The binder covers a patch on an SRPBCC domain-containing protein from an unclassified Salinibacterium. On one side lie helical residues, both nonpolar and acidic; on the other, the edge of a sheet and its adjoining loops present aromatic and charged side chains.

Target sequence: MAAKETYDIVVDWEYPVPRERVYHAWVDPETVTEWFAPPGFTITQCELESSVGGPWHIEYEDPNGRAYAERGERRKADAPGEVSFTLTQVDGTFVGPETLVEVVLQETGETTQMRFEQSGFPSPALRDITEEGWRECFAKLGEVLSR

Starting minibinder, 66 residues: PISRDYYLVDQISDDVSVYLGASPDGDILHVIVLYYKDGDFNVKEFDVDKKDRDKVKEKAKEVIEQ

Backbone model:
Amino acid sequence: MAAKETYDIVVDWEYPVPRERVYHAWVDPETVTEWFAPPGFTITQCELESSVGGPWHIEYEDPNGRAYAERGERRKADAPGEVSFTLTQVDGTFVGPETLVEVVLQETGETTQMRFEQSGFPSPALRDITEEGWRECFAKLGEVLSR
Amino acid sequence: PISRDYYLVDQISDDVSVYLGASPDGDILHVIVLYYKDGDFNVKEFDVDKKDRDKVKEKAKEVIEQ
């Protein structure tokens, strides 16, 4: 029996705001609906429970009206420095692999350094196109935080 | 979230998801097939000419059966 190889996303991003603002954007449903899908996608449902062990569920549509869901369970909520949750993407009735998201926020001066990791991808292709999607979302978050 | 450069194709079955993206060459579509076989998650990739876009589902079914 051979262990399966997994692939991870590691992204470092910077926002010119205090880390409390960035942390809030990861846990506040109203804010999450403004950035947690790529540009041109519309978030149609967002349910986030605040406690560790609580479920979360987000639905969104692409410009062609195709619906997607992401769901999981909160694993850590250490305000203002760390949040973690499992993430499974669902395409119609297709349930993708479960992954783990870990976000660490550190403040340097008046800016926030965000380390984003998502682990457990069974394929480098899936990991790569998902990383591209996150980078698109992180740019949207920068716009949200600039307001 | 998967990049906005990849589009979900109409579902073939409950155990298969297919994405299309443009390759750096605009005449080529890059296809990513996500599927389960015997309970295991698998991924296959292939390219098709843009003119053969309507054959993507058929080829996806073929690569799954390898």

The binder's first residues lie along target I129 through C137, its first strand runs beside target R66 and Y68, and its other strands face the loop carrying target D91 and F94. All structures and changes in binding described here are computational predictions, not observations. Each mutant is made from, and compared with, the best design so far, called the reference.

## Mutant 1

With I2->Y, D14->T, S17->L and V43->N, the binder ranks far lower than the starting reference. Y2 adds hydrogen bonds to target Q89 and D91, but T14 loses the bond to target T93, and L17 cannot reproduce serine's bond to D91. Binder L8 also stops packing on target Y68 and D91. The new bonds apparently do not offset these losses.

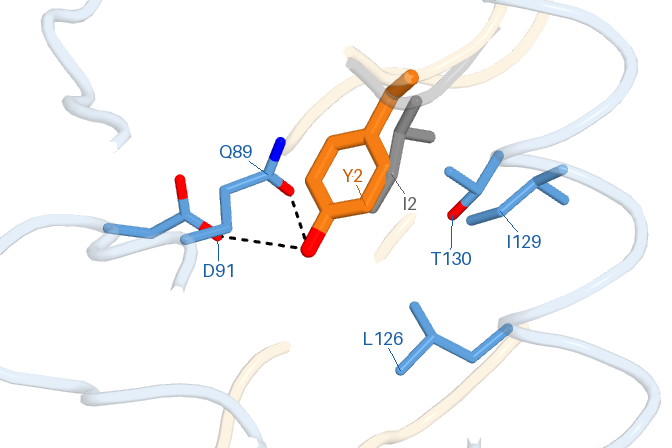
I2->Y near target Q89, D91 and I129, with the old side chain gray, the new one orange and target residues blue. Only one of the repeated predictions is pictured each time, with dashes for its possible hydrogen bonds; the description keeps to bonds found in a majority of the models.

## Mutant 2

Y7->E and F41->L together rank higher. Position 7 only grazes the target before and after. In the fourth strand, the smaller L41 keeps target P97 but gives up F94, P122 and L126, while binder P1 gains packing on target G133 and S3 switches its hydrogen bond from target E136 to E132. These contacts do not clearly explain the gain. Both replacements enter the reference.

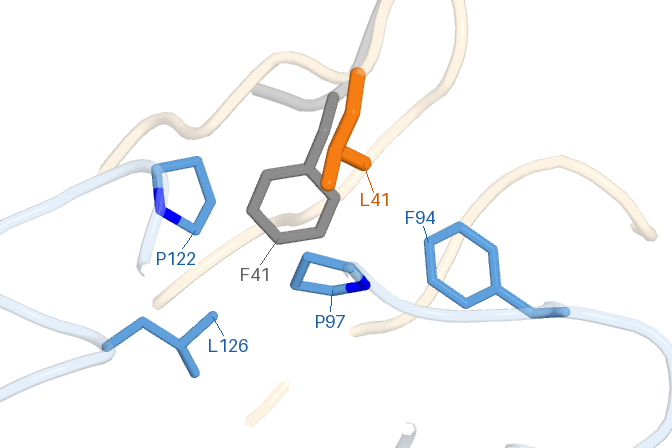
F41->L beside target F94, P97, P122 and L126.

## Mutant 3

The combination I2->V, V16->F, Y35->W and E45->L ranks lower. Valine, a carbon shorter than isoleucine, still reaches target I129 but no longer Q89 or T130, which may loosen the N-terminus. The larger rings at 16 and 35 still only brush target F94, and L45 rests on target A125 as glutamate did.

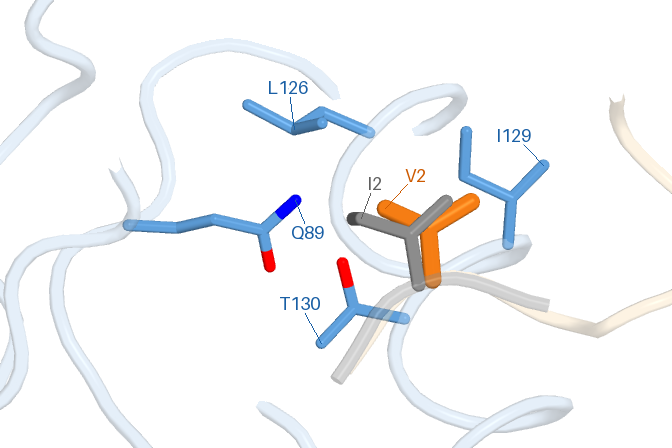
I2->V among target Q89, I129 and T130.

## Mutant 4

P1->N, S3->H, L8->W and Y19->E send the design far down the ranking. Of proline's contacts with target P38, G133, W134 and C137, N1 keeps only W134. H3 loses the backbone hydrogen bond to target I129, W8 makes no lasting contact, and E19 loses the bond to target Q89. The damage is too widespread to assign to one replacement.

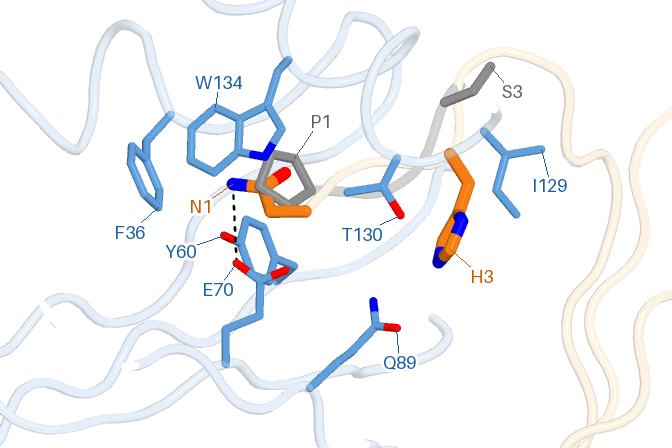
P1->N and S3->H near target I129, T130 and W134.

## Mutant 5

A mutant carrying P1->H, L8->F, V16->F and L34->Y ranks far lower. H1 hydrogen-bonds to target E70 and the F36 backbone but leaves P38, G133 and C137. Y34 adds packing on target L126, and F16 remains peripheral. F8 loses the backbone bonds to target R66 and Y68, suggesting that a ring fits poorly against this strand.

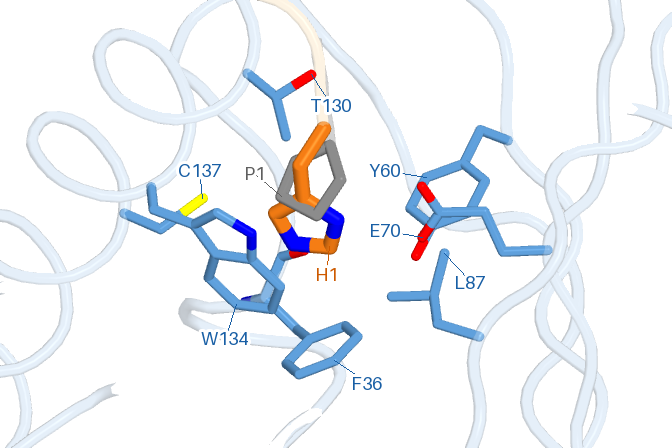
P1->H near target F36, E70 and W134.

## Mutant 6

P1->Y, D5->N, Q11->I and V43->F also rank far lower. Y1 packs on target F36, Y60, E70, W134 and C137; N5 turns a like-charge approach to target E132 into a hydrogen bond; and F43 adds target P124. However, I11 trades its bond to the target D91 backbone for packing, and binder L8 loses its bond to target Y68. Extra contact may matter less than keeping the original alignment.

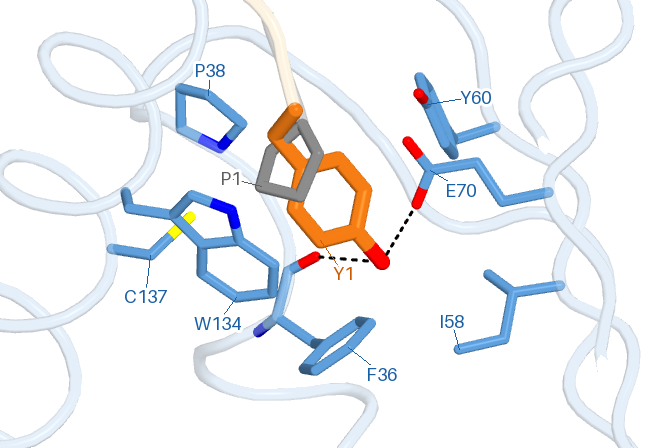
P1->Y among target F36, Y60, E70 and W134.

## Mutant 7

Combining Y6->D, L8->R, Q11->M and L34->F gives a far lower rank. R8 forms a salt bridge with target D91, but approaches the positive R66 and loses leucine's backbone bonds. D6 and M11 lose steady contact. Although F34 reaches target L126 and I129, binder I2, S3 and residue 6 all lose interactions with I129, plausibly unseating the N-terminus.

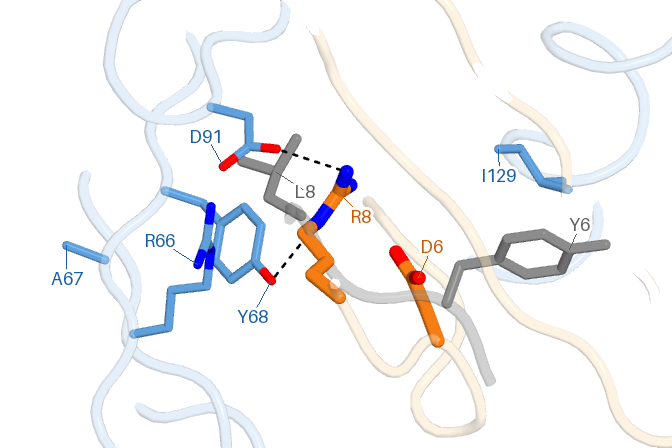
L8->R and Y6->D with target R66, Y68, D91 and I129.

## Mutant 8

R4->S with Y35->F ranks about level with the reference, and neither is kept. Serine gives up arginine's packing and its salt bridge with target E136, yet holds that glutamate through backbone and side-chain hydrogen bonds. F35 remains marginal, and binder V9 gains a backbone bond to target R66. The salt bridge appears dispensable.

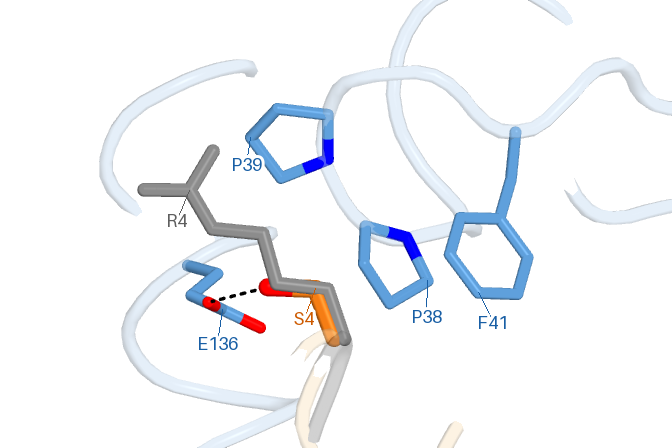
R4->S beside target P39, F41 and E136.

## Mutant 9

The rank is far lower with I2->V, L8->I, V16->Q and Y36->H. V2 again retains only target I129. I8 packs on target R66 and Y68 but loses the backbone bonds to them, perhaps because isoleucine branches close to the main chain. Binder Q11, D14 and S17 also lose their bonds to the target's D91 loop. Q16 stays peripheral, and H36 preserves tyrosine's contacts.

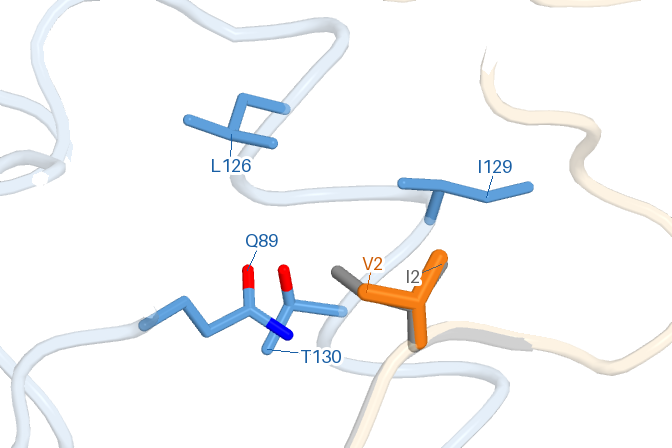
I2->V near target Q89, L126, I129 and T130.

## Mutant 10

E7->W and Q11->Y rank lower. Neither ring finds a surface to pack on: W7 only skims target Y68, and Y11 has no stable contact. Losing glutamine's hydrogen bond to the target D91 backbone is a likely cost.

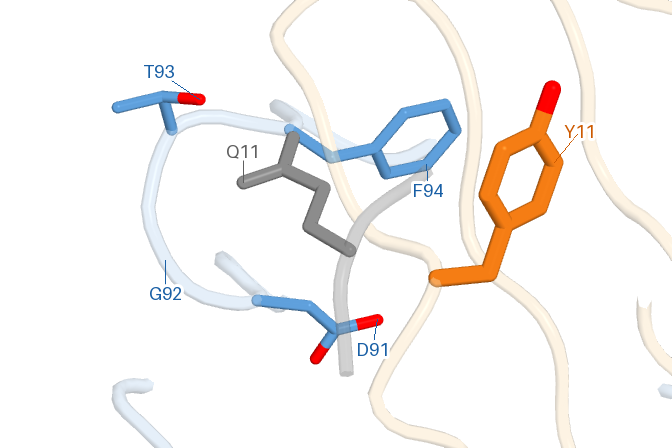
Q11->Y beside target D91, G92, T93 and F94.

## Mutant 11

With Y6->F, E7->Q, L8->E and D14->V, the design ranks far lower. E8 forms a salt bridge with target R66 in place of leucine's backbone bonds and its packing on Y68 and D91. F6 and Q7 lie clear of the target, V14 touches target T93 without bonding, and binder I2 and S3 lose their hold on target I129. Charge pairing seems a poor substitute for this arrangement.

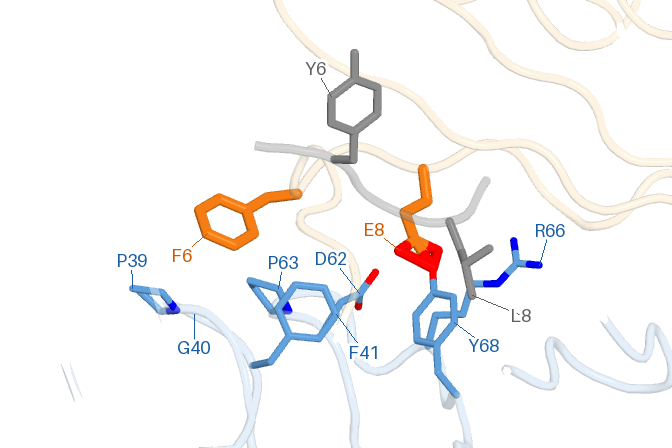
L8->E and Y6->F near target D62, R66 and Y68, with the old binder laid onto the new pose.

## Mutant 12

D14->N paired with L34->W ranks lower. N14 preserves the hydrogen bond to target T93, and W34 extends from target F94 onto P97 and L126. Meanwhile, binder S3 shifts its bond from target E132 to E136, and R4 loses its salt bridge. The local contacts look favorable and do not explain the decline.

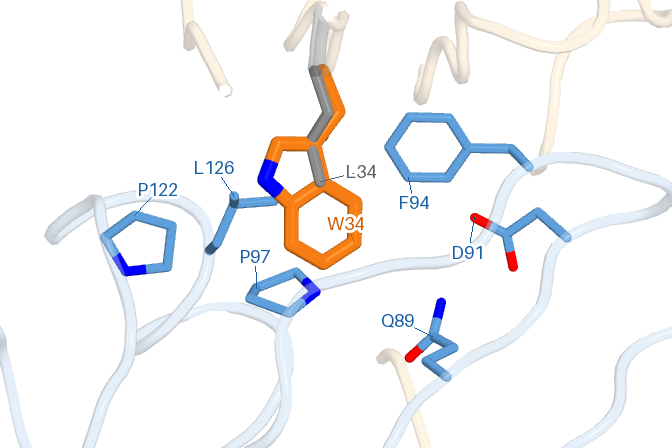
L34->W against target F94, P97 and L126.

## Mutant 13

Y6->F, G21->A, D40->E and V56->I place the binder far lower. E40 barely reaches the target and I56 makes no contact. F6 now touches target L126 as well as I129, and the new methyl group of A21 also meets I129. Binder I2 and S3 lose their packing and backbone bond there, respectively, so crowding may displace the N-terminus.

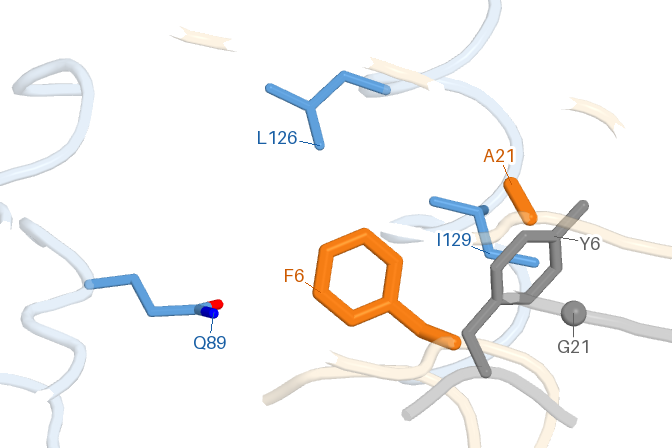
Y6->F and G21->A near target Q89, L126 and I129.

## Mutant 14

The neighboring replacements I2->L and S3->L rank far lower. L2 leaves target I129 and T130 for F41, Y60 and E70. L3 packs on target L126, losing the backbone bond to I129 and the hydroxyl that bonded to E132. Binder R4 and L8 lose backbone bonds too, suggesting that the whole segment shifts.

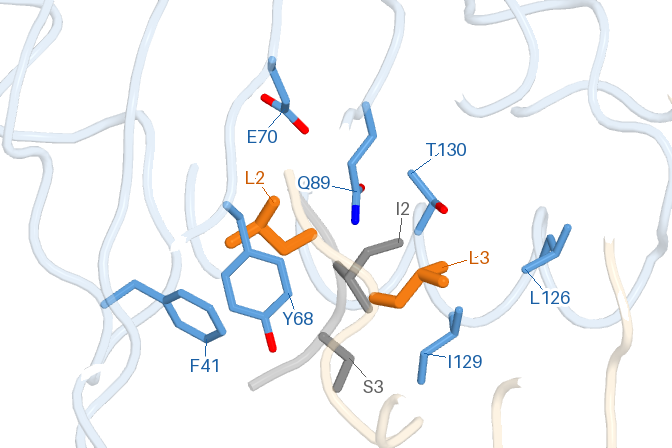
I2->L and S3->L among target F41, E70, L126 and I129.

## Mutant 15

P1->Y, I2->Y, D14->N and L41->E rank far lower. The reference has compact nonpolar residues against target W134, I129 and P97; this mutant substitutes bulky rings and a charge. These may fit poorly, but the predicted placement is too uncertain to interpret contacts.

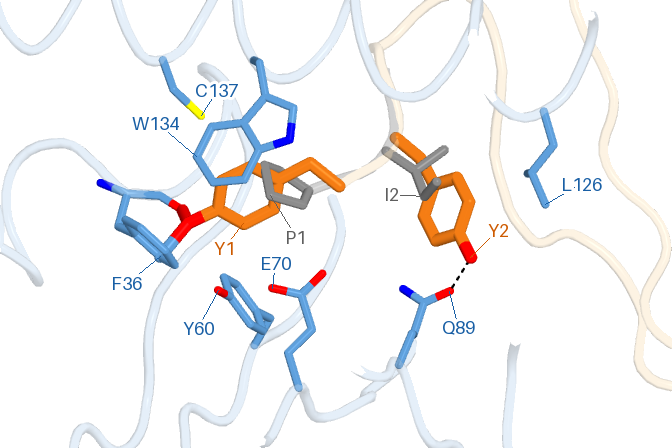
P1->Y and I2->Y with target Y60, Q89 and W134.

## Mutant 16

R4->S, D10->P, L29->F and V31->G rank higher, and all pass into the reference. S4 again hydrogen-bonds to target E136. P10 gives up the salt bridge with target R66, while binder Q11 gains packing on target D91. Positions 29 and 31 make no steady target contact. Proline may stiffen the loop after the first strand, but no replacement can be credited alone, and R4->S brought no gain in mutant 8.

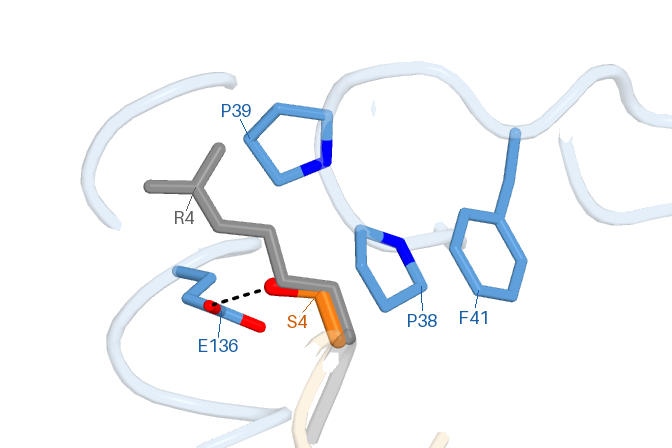
R4->S near target P38, P39, F41 and E136.

## Mutant 17

S17->A and A22->P leave the rank essentially unchanged and are not retained. Alanine keeps the packing on target F94 but loses the hydrogen bond to D91. Binder Y19 gains a bond to that aspartate, possibly compensating. Position 22 stays outside the interface.

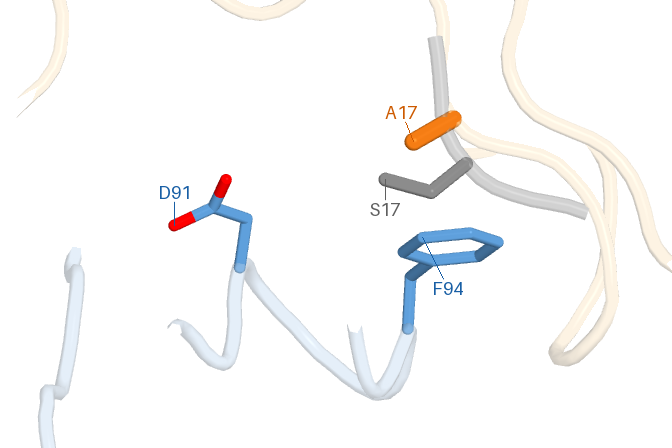
S17->A beside target D91 and F94.

## Mutant 18

A far lower rank follows L8->E, P10->I, V16->A and Y36->I. E8 again exchanges backbone bonds and packing for a salt bridge with target R66. I36 loses the bond to the target V95 backbone and most contact with F94, while I10 and A16 contribute little contact. Binder I2 and S3 also release target I129, so the disruption appears to span the interface.

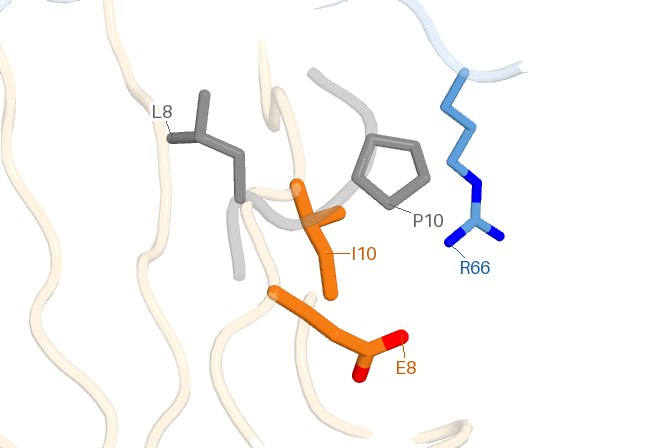
L8->E and P10->I near target R66, with the old binder laid onto the new pose.

## Mutant 19

V9->P, Q11->D, S17->A and F29->L rank lower. P9, which has no backbone NH, loses valine's bond to target R66. D11 loses contact with target D91, perhaps through charge repulsion. A17 behaves as in mutant 17 and L29 remains off the interface, making positions 9 and 11 the likelier causes.

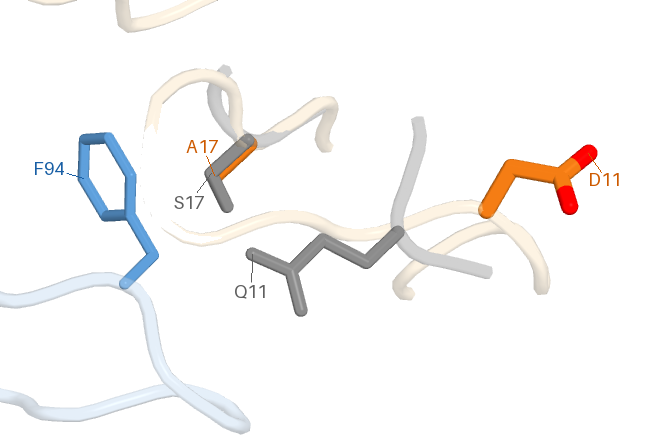
Q11->D and S17->A near target F94, with the old binder laid onto the new pose.

## The final design

Mutant 16 is the best design overall. It carries R4->S, Y7->E, D10->P, L29->F, V31->G and F41->L, ranks higher than the start, and has a confidently predicted interface.

Final sequence: PISSDYELVPQISDDVSVYLGASPDGDIFHGIVLYYKDGDLNVKEFDVDKKDRDKVKEKAKEVIEQ

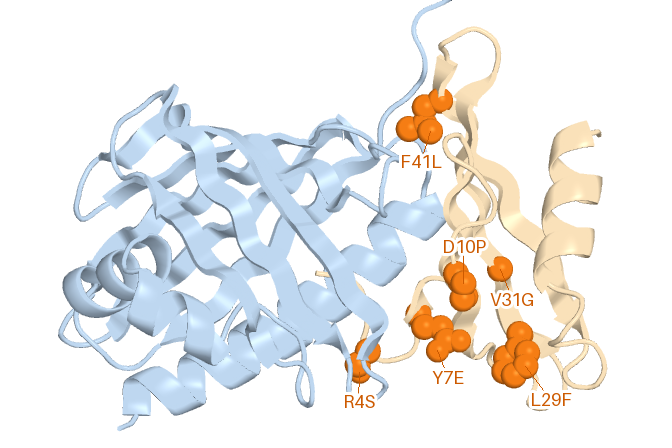
The final complex, with the target pale blue, the binder pale orange and side chains that differ from the start as orange spheres.

## What the target favors

Because replacements came in groups, preferences at single positions are inferences. Along the target's helical surface, the predictions favor compact binder P1 against W134 and C137, I2 and Y6 against I129, and a small polar S3 that bonds to E132 and the I129 backbone. Binder position 4 can hold target E136 with serine or arginine.

At the sheet edge, the predictions favor binder L8, with backbone bonds to target R66 and Y68; every mutant with an aromatic, charged or beta-branched residue there ranks far lower. The target's D91 loop suits polar binder Q11 and D14 and a small residue at 17. Binder Y19 bonds to target Q89, L34 and Y36 cover F94, and L41 suffices against P97.

The predictions disfavor bulky residues at the N-terminus, crowding around target I129, and new side-chain contacts or salt bridges gained at the expense of backbone hydrogen bonds.